# Nanobody design against a Clostridium cupin

The target is the Cupin 2 conserved barrel domain protein from Clostridium, or one domain of it.

Target sequence: MQLVRISDHQVYSDDRFVKKDMINEEKALMFMLNLKPGQEIPPHTHGERGLIIYVVSGSGTLSVSNKTEKIAVGDAIYCSGNELFSMKNTSEGNLSCFASLTK

Starting nanobody, numbered sequentially along the chain: QVQLVESGGGLVQAGGSLRLSCAASRSISDLLIMGWYRQAPGKQRELVADILINGSPNYADSVKGRFTIARDNAKNTAYLQMNSLKPEDTAVYYCNADSWDSPETPLWGQGTQVTVSS

Backbone model:
């Protein structure tokens, strides 16, 4: 069993978004995506792994394969590894998401 | 498995220039971040520069204005142009890449020696 405390991994940088690793297993990668206002994760794909996102705090905008959604605390999103994923903090506060890449 | 092939280091006089290259083998997913870290004897490895898949660069304060990072996504290759080199830039430079789809990321190259003589 591996236990992580999400609050220990909500780390931000003025330079750009922060990917903060938590658990790295062959079948599941688990990390935080932490964005200050205006920061963006550019469009990219994840190969064979599906992406799970859960919004821990804050709000923003998420895009998958030409579909764009506003996201806020409590929202959960899945996208397949071959879909083009991007995310932007379009709010005035910090955005933190739990993320997992699974297969 | 993705492998990183580094080139371009060497010995140069202070004020000179070098260009480092790092080519990744094939990957089934995008390489979101490519870049370089460096390590001088007796010091910890430190970020020099990295670049996102969309071309957005990030630089350590110590190299801003002197170094330029770029990438060619069609070739999975990153380049570090190092100008106005100082003796303090002497280190082993390690290429780094992160695809987010592997438990072994970030990936590291074997390192390239850069030596700047005064």
């Amino acid at each position: 069993m591996q236990l992580v405390r999400i609050s220990d991994h909500q780390v931000y940088s003025d330079d750009r978004f922060v990917k903060k690793d938590m658990i790295n297993e062959e079948k599941a990668l688990m990390f935080m995506l932490n964005l200050k206002p205006g920061q963006e994760i550019p469009p990219h794909t994840h190969g064979e792994r599906g992406l799970i996102i859960y919004v821990v705090s804050g709000s923003g905008t998420l895009s998958v394969s030409n579909k764009t959604e506003k996201i806020a605390v409590g929202d959960a999103i899945y996208c397949s590894g071959n879909e083009l994923f991007s995310m932007k903090n379009t709010s005035e506060g910090n955005l933190s998401c739990f993320a997992s890449l699974t297969k | 498995q993705v492998q990183l092939v580094e080139s371009g280091g060497g010995l140069v006089q202070a004020g000179g220039s070098l260009r480092l290259s790092c080519a990744a083998s094939r990957s089934i997913s995008d390489l979101l971040i490519m870049g370089w870290y460096r390590q001088a004897p007796g010091k910890q490895r430190e970020l020099v520069a990295d670049i996102l898949i969309n071309g957005s660069p990030n630089y350590a304060d110590s190299v801003k204005g002197r170094f330029t990072i770029a990438r060619d996504n069609a070739k999975n290759t990153a380049y570090l142009q190092m100008n106005s080199l100082k003796p303090e830039d002497t280190a082993v430079y390690y290429c780094n890449a992160d695809s987010w789809d592997s438990p072994e990321t970030p990936l590291w190259g074997q390192g390239t020696q850069v030596t700047v003589s005064s």

All structures and binding outcomes here are computed predictions, not measurements.

## Variant 1

Q: Can a variant with Asp50 to Thr and Ser102 to Ile out-bind the starting nanobody?

A: No, it is predicted to fall far short, with no reliable binding mode. Binder Ser102 only grazes the target, but Asp50 in CDR2 forms a salt bridge with target Arg16. Neutral threonine cannot replace that charge, which may explain the loss.

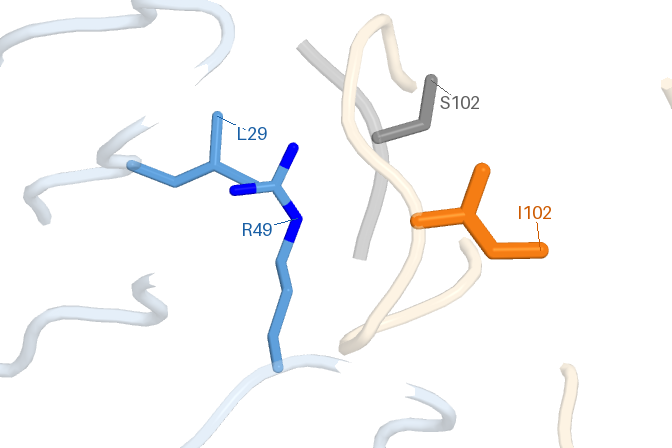
Ser102 to Ile, overlaid on the parent's pose near target Leu29 and Arg49, with the old side chain gray, the new orange and target residues blue. The close-ups each come from a single predicted structure, whose polar contacts are dashed; the text goes by what most predictions agree on, which may be fewer bonds.

## Variant 2

Q: True or false: Ile53 to Glu with Pro103 to Gln would boost affinity.

A: False; predicted affinity drops sharply, and no dependable pose emerges. Binder Ile53 rests on target Pro42, and Pro103 in CDR3 on target Leu29. Polar replacements plausibly suit these nonpolar contacts poorly.

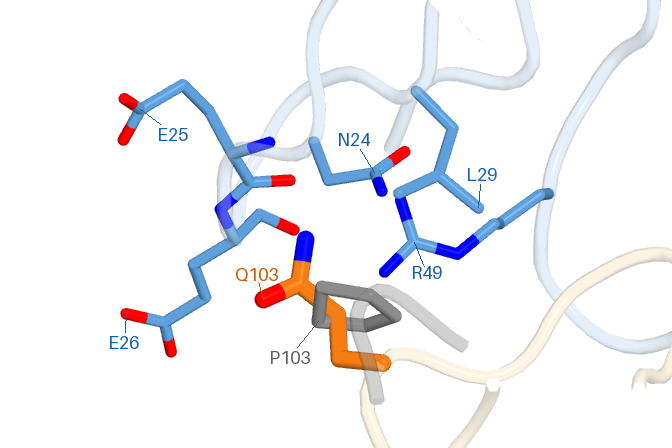
Pro103 to Gln, near target Asn24, Leu29 and Arg49.

## Variant 3

Q: Are Ser56 to Lys and Thr105 to Ser worth making?

A: Probably, yes; a gain in binding is predicted. Binder Ser56 only brushes target Arg16, and neither new residue holds a steady contact, so the contacts do not explain the gain. This variant becomes the parent sequence.

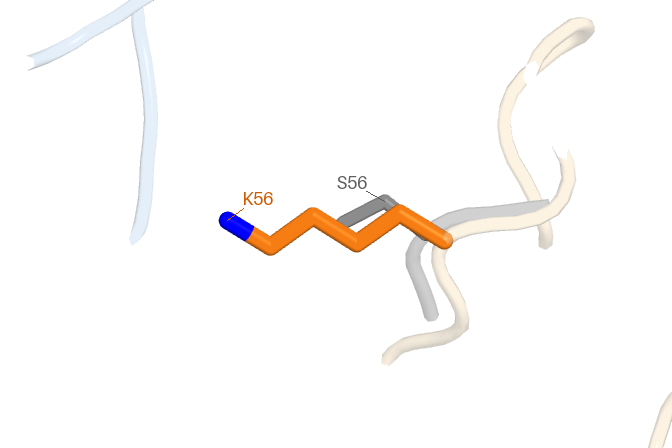
Ser56 to Lys, with no target residue close enough to draw.

## Variant 4

Q: Can Ile53 to Leu with Trp100 to Asp beat the parent sequence?

A: No, its predicted binding is weaker. Leu53 still meets target Pro42. In CDR3, Asp100 hydrogen-bonds to target His44 and His46 but gives up tryptophan's contacts with target Phe17, Leu33 and Ile41. Binder Asp30 also loses its hydrogen bonds to target Thr45, so the new bonds may not repay the losses.

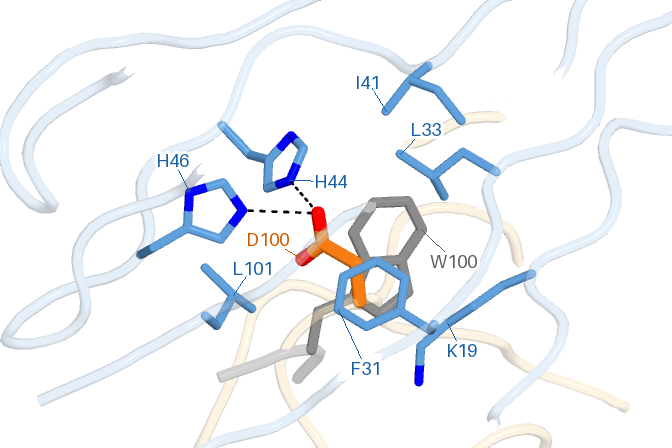
Trp100 to Asp, among target Lys19, Phe31, His44 and His46.

## Variant 5

Q: True or false: Ser29 to Asn with Leu32 to Phe would raise affinity.

A: False; computed affinity goes down. In CDR1, position 29 stays peripheral, while Phe32 adds target Phe17 and Ile41 to leucine's partners, Pro42 and His44. However, binder Asp30 and Ile53 lose contacts, suggesting that the larger ring displaces its neighbors.

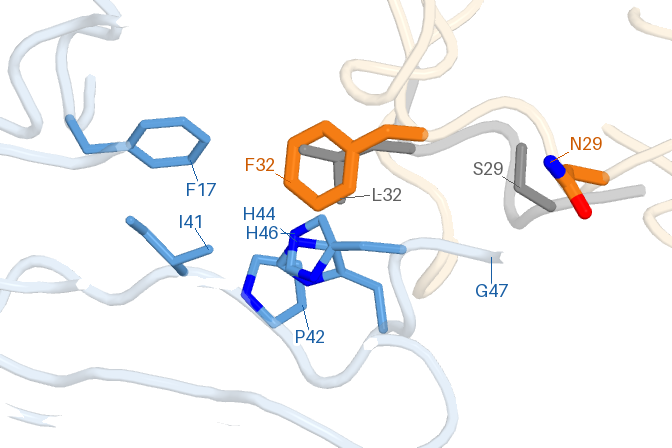
Leu32 to Phe and Ser29 to Asn, near target Phe17, Pro42, His44 and Gly47.

## Variant 6

Q: Would Ile28 to Leu and Asn58 to Tyr be worthwhile?

A: Not for binding; essentially no change is expected. Position 28 stays at the fringe, near target Gly47. Where Asn58 skims target Arg16, tyrosine reaches target Asp15 and hydrogen-bonds to it, without evident benefit. The parent sequence stays.

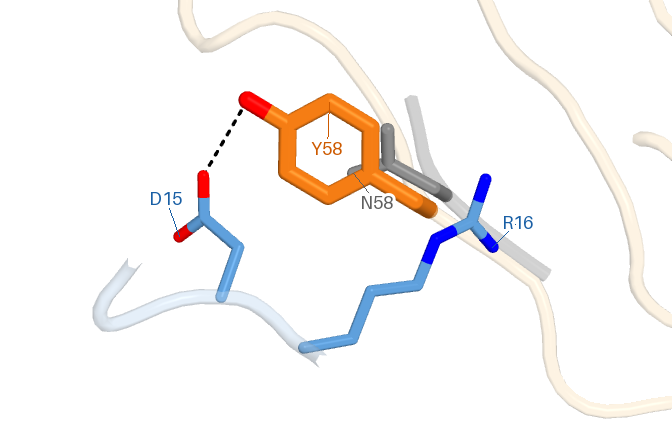
Asn58 to Tyr, beside target Asp15 and Arg16.

## Variant 7

Q: Can a variant with Leu32 to Ile, Ile53 to Thr and Ser102 to Thr out-bind the parent sequence?

A: No, it falls short in the prediction. Ile32 keeps target Pro42 and His44, and position 102 remains marginal. Thr53 trades nonpolar contact with target Pro42 for a hydrogen bond to the Pro43 backbone, possibly a poor exchange.

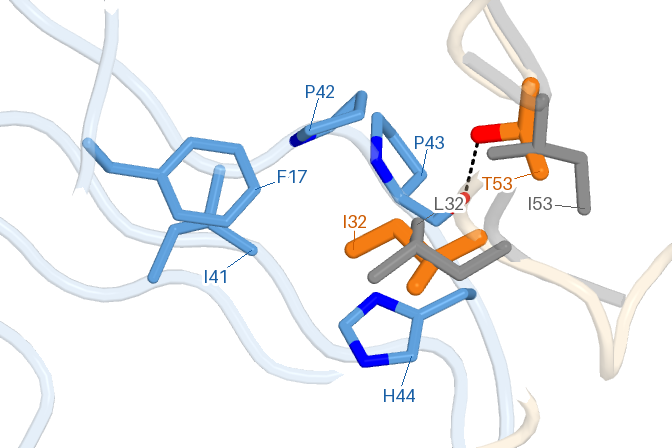
Leu32 to Ile and Ile53 to Thr, near target Pro42, Pro43 and His44.

## Variant 8

Q: True or false: Asp30 to Gly with Asn54 to Tyr would strengthen binding.

A: False; predicted binding is far weaker, with no trustworthy pose. Glycine cannot make Asp30's side-chain hydrogen bonds to target Thr45, and tyrosine may be too bulky where Asn54 meets target Pro42.

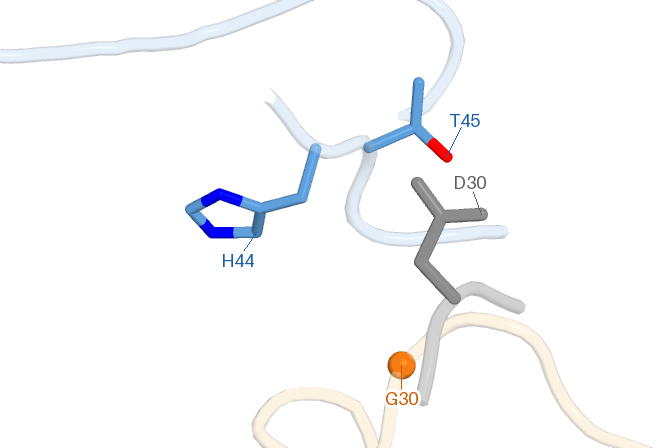
Asp30 to Gly, beside target His44 and Thr45.

## Variant 9

Q: Is it worth combining Asp30 to Asn, Asp101 to Gln and Ser102 to Thr?

A: Probably not; binding is predicted to fall. Asn30 keeps the hydrogen bonds to target Thr45 but leaves His44. Gln101 keeps its backbone bond to target Arg49 but no longer lies against it, and Thr102 stays marginal. Removing negative charge near that arginine may contribute.

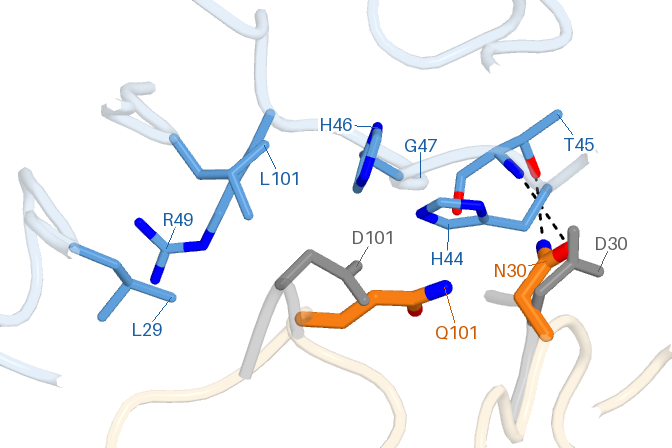
Asp101 to Gln and Asp30 to Asn, near target His44, Thr45, His46 and Arg49.

## Variant 10

Q: Can Asp30 to Trp, Asn54 to His and Ser102 to Gly together outdo the parent sequence?

A: No, predicted binding is much poorer, and the pose is unresolved. Ser102 has little contact to lose. Rings replace small polar side chains beside target Thr45 and Pro42, and may crowd that loop.

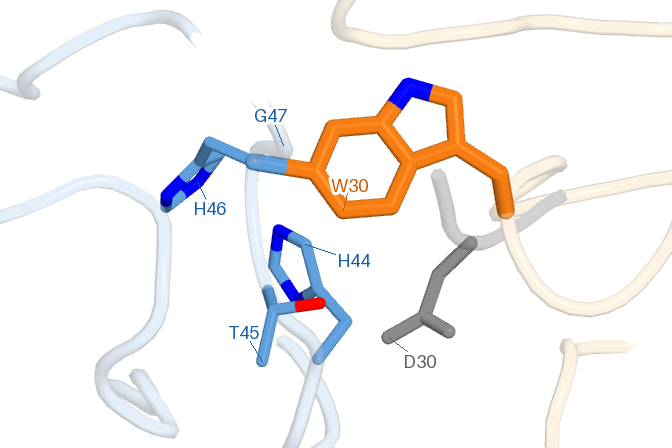
Asp30 to Trp, near target His44 through Gly47.

## Variant 11

Q: True or false: Leu52 to Lys with Trp100 to Phe would improve affinity.

A: False; modelled affinity falls steeply. Phe100 keeps most of tryptophan's partners. Lys52 gains a salt bridge with target Glu40 but lets go of target Arg16 and Phe17, while binder Asp30 loses its bonds to target Thr45. Position 52 may need a nonpolar side chain.

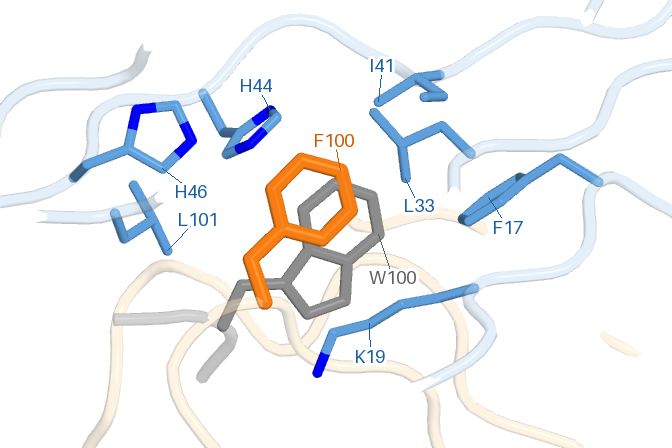
Trp100 to Phe, among target Phe17, Lys19, Leu33, Ile41 and His44.

## Variant 12

Q: Would Asp30 to Tyr with Asp50 to Gly pay off?

A: Probably not; a large loss of binding is predicted. Tyr30 only grazes target Thr45, and Gly50 forfeits the salt bridge with target Arg16. A new bridge from binder Asp98 to target Lys19 apparently cannot replace these polar anchors.

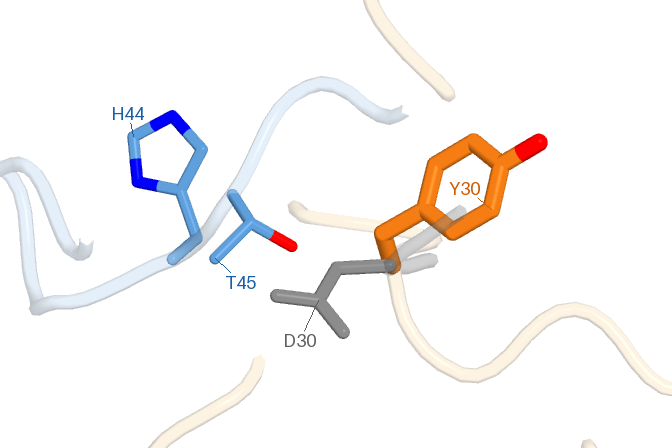
Asp30 to Tyr, beside target His44 and Thr45.

## Variant 13

Q: Can Ile33 to Leu with Ile53 to Val out-bind the parent sequence?

A: No, it is predicted to fall far short. Leu33 makes fuller contact with target Arg16, but the shorter Val53 scarcely reaches target Pro42, and binder Asp30 loses a bond to target Thr45. Even conservative substitutions seem able to upset this fit.

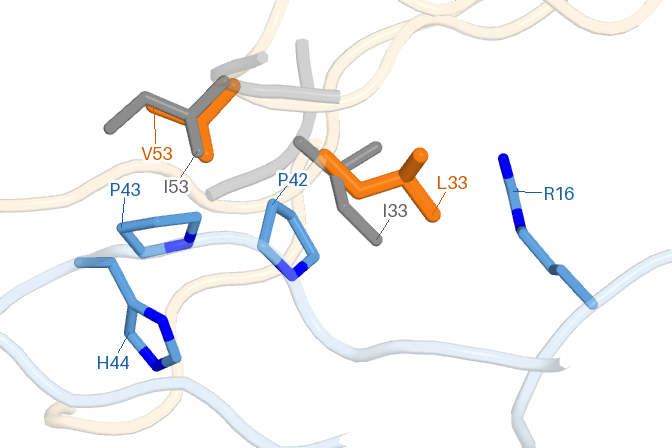
Ile53 to Val and Ile33 to Leu, near target Arg16, Pro42 and Pro43.

## Variant 14

Q: True or false: Ile33 to Val with Trp100 to Ser would boost affinity.

A: True, predicted affinity goes up. Val33, like isoleucine, only brushes target Arg16. Ser100 abandons tryptophan's broad contacts but hydrogen-bonds to the target's His46 backbone and, through its own backbone, to Arg49. CDR1 gains contacts with target Phe17, Thr45 and Gly47, so closer seating may outweigh the lost bulk. This is the new parent sequence.

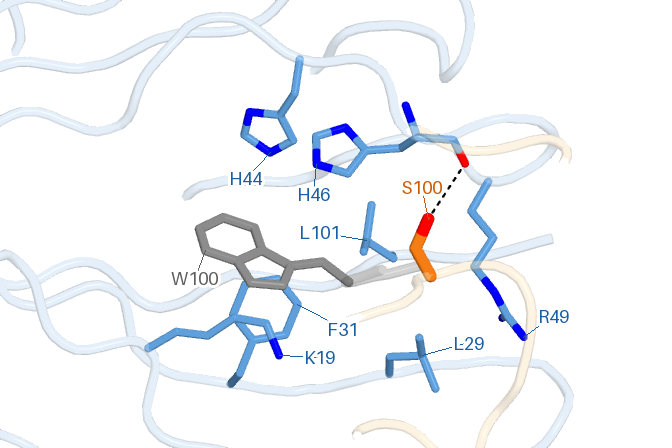
Trp100 to Ser, near target His44, His46 and Arg49.

## Variant 15

Q: Are Asp30 to Tyr and Val33 to Arg worth trying?

A: Probably not; binding is predicted to fall sharply. Tyr30 touches target Thr45 but loses all of aspartate's hydrogen bonds. Arg33 presses against target Arg16, where like charges may repel. The pose shifts, and binder Ile28 and Ser29 lose contacts.

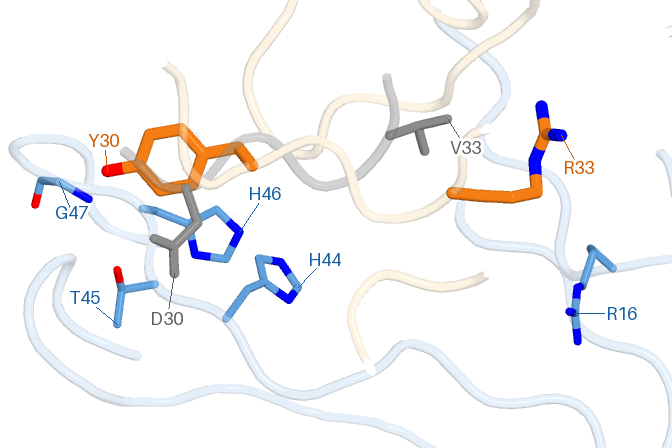
Asp30 to Tyr and Val33 to Arg, near target Arg16, His44 and Thr45.

## Variant 16

Q: Can a variant with Leu31 to Phe, Leu52 to Phe and Ser100 to Trp beat the parent sequence?

A: Yes, it is predicted to bind better, in a shifted pose. Position 31 still has no steady contact. Phe52 keeps target Phe17 and Pro42 while trading Arg16 for Glu40. Trp100 exchanges serine's hydrogen bonds for contact with target His44, His46 and Leu101, and framework Tyr37 gains a hydrogen bond to target Asp15. The rings may suit this new seating, though no single substitution can be credited. This becomes the parent sequence.

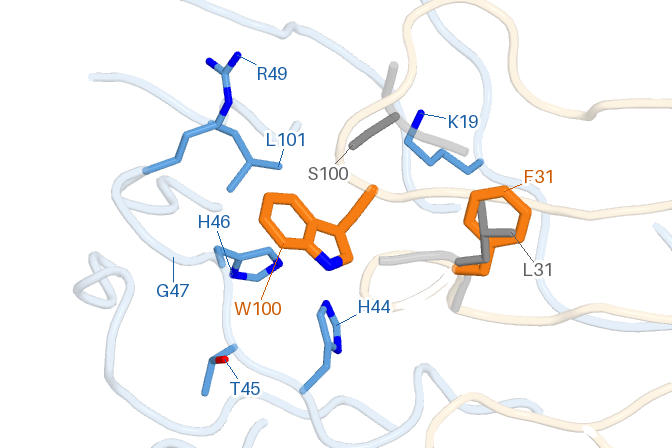
Ser100 to Trp and Leu31 to Phe, with the old binder overlaid on the new pose, near target His44, His46 and Leu101.

## Variant 17

Q: True or false: Ile53 to Tyr with Asn54 to Trp would tighten binding.

A: False; predicted binding weakens greatly, with no credible pose. Binder Ile53 lies against target Pro42 and His44, and Asn54 against target Pro43. Two large rings probably overfill that space.

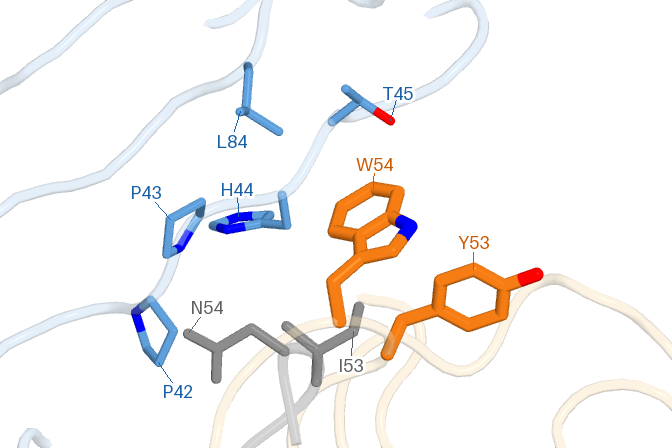
Asn54 to Trp and Ile53 to Tyr, near target Pro42, Pro43 and His44.

## Variant 18

Q: Is Leu32 to Val with Asp98 to Leu worth it?

A: Probably not; a steep fall in binding is predicted. Val32 keeps target His44 but swaps Phe17 for Pro42. Leu98 meets target Phe17 and Lys19 but sacrifices a salt bridge with Arg16, and binder Asp101 loses its bridge to target Arg49. The added nonpolar contact apparently cannot compensate.

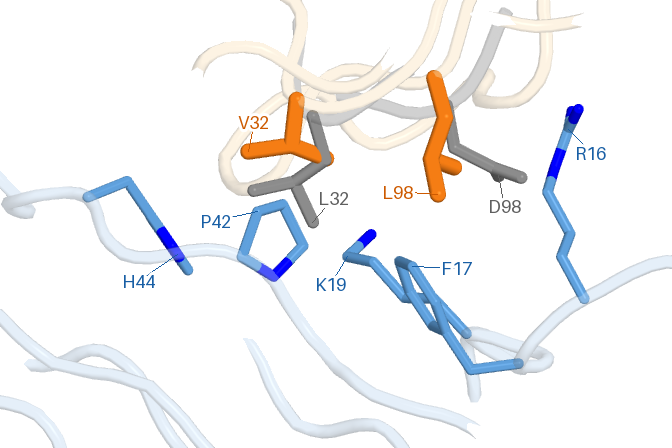
Leu32 to Val and Asp98 to Leu, near target Arg16, Phe17, Lys19 and His44.

## What the target wants

Variant 16 is the overall best, with a confidently modelled interface and far better predicted binding than the start. It carries Leu31 to Phe, Ile33 to Val, Leu52 to Phe, Ser56 to Lys and Thr105 to Ser.

Final sequence: QVQLVESGGGLVQAGGSLRLSCAASRSISDFLVMGWYRQAPGKQRELVADIFINGKPNYADSVKGRFTIARDNAKNTAYLQMNSLKPEDTAVYYCNADSWDSPESPLWGQGTQVTVSS

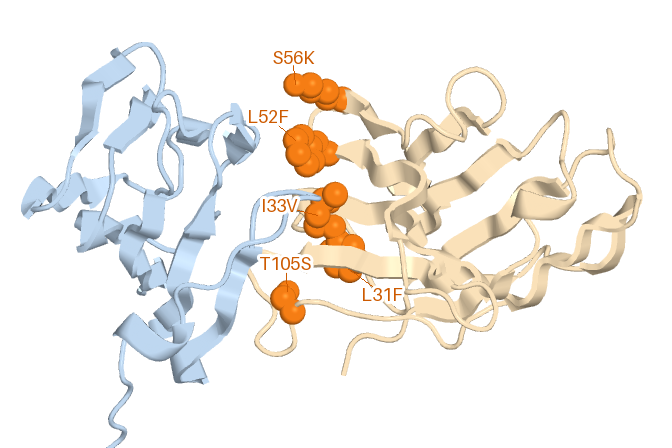
The final complex, with the target pale blue, the binder pale orange and side chains that differ from the start as orange spheres.

The predictions favor complementary charges: binder Asp50 and Asp98 pair with target Arg16, Asp101 with target Arg49, and Lys56 with target Glu40. Binder Tyr37 and Asn96 add hydrogen bonds to target Asp15 and Arg16, respectively.

They also favor well-fitted nonpolar side chains at binder Leu32, Val33, Phe52 and Ile53, covering target Phe17, Pro42 and His44. Position 100 depends on context: serine suits one pose, and tryptophan against the target's histidines suits the final one.

The predictions argue against rings at binder position 54, removing the charge at 50 or 98, and replacing Leu32 or Ile53, even conservatively. Every variant replacing Asp30 also fares worse, although its bonds to target Thr45 are absent from the final pose. Because substitutions always come in groups, these preferences remain inferences.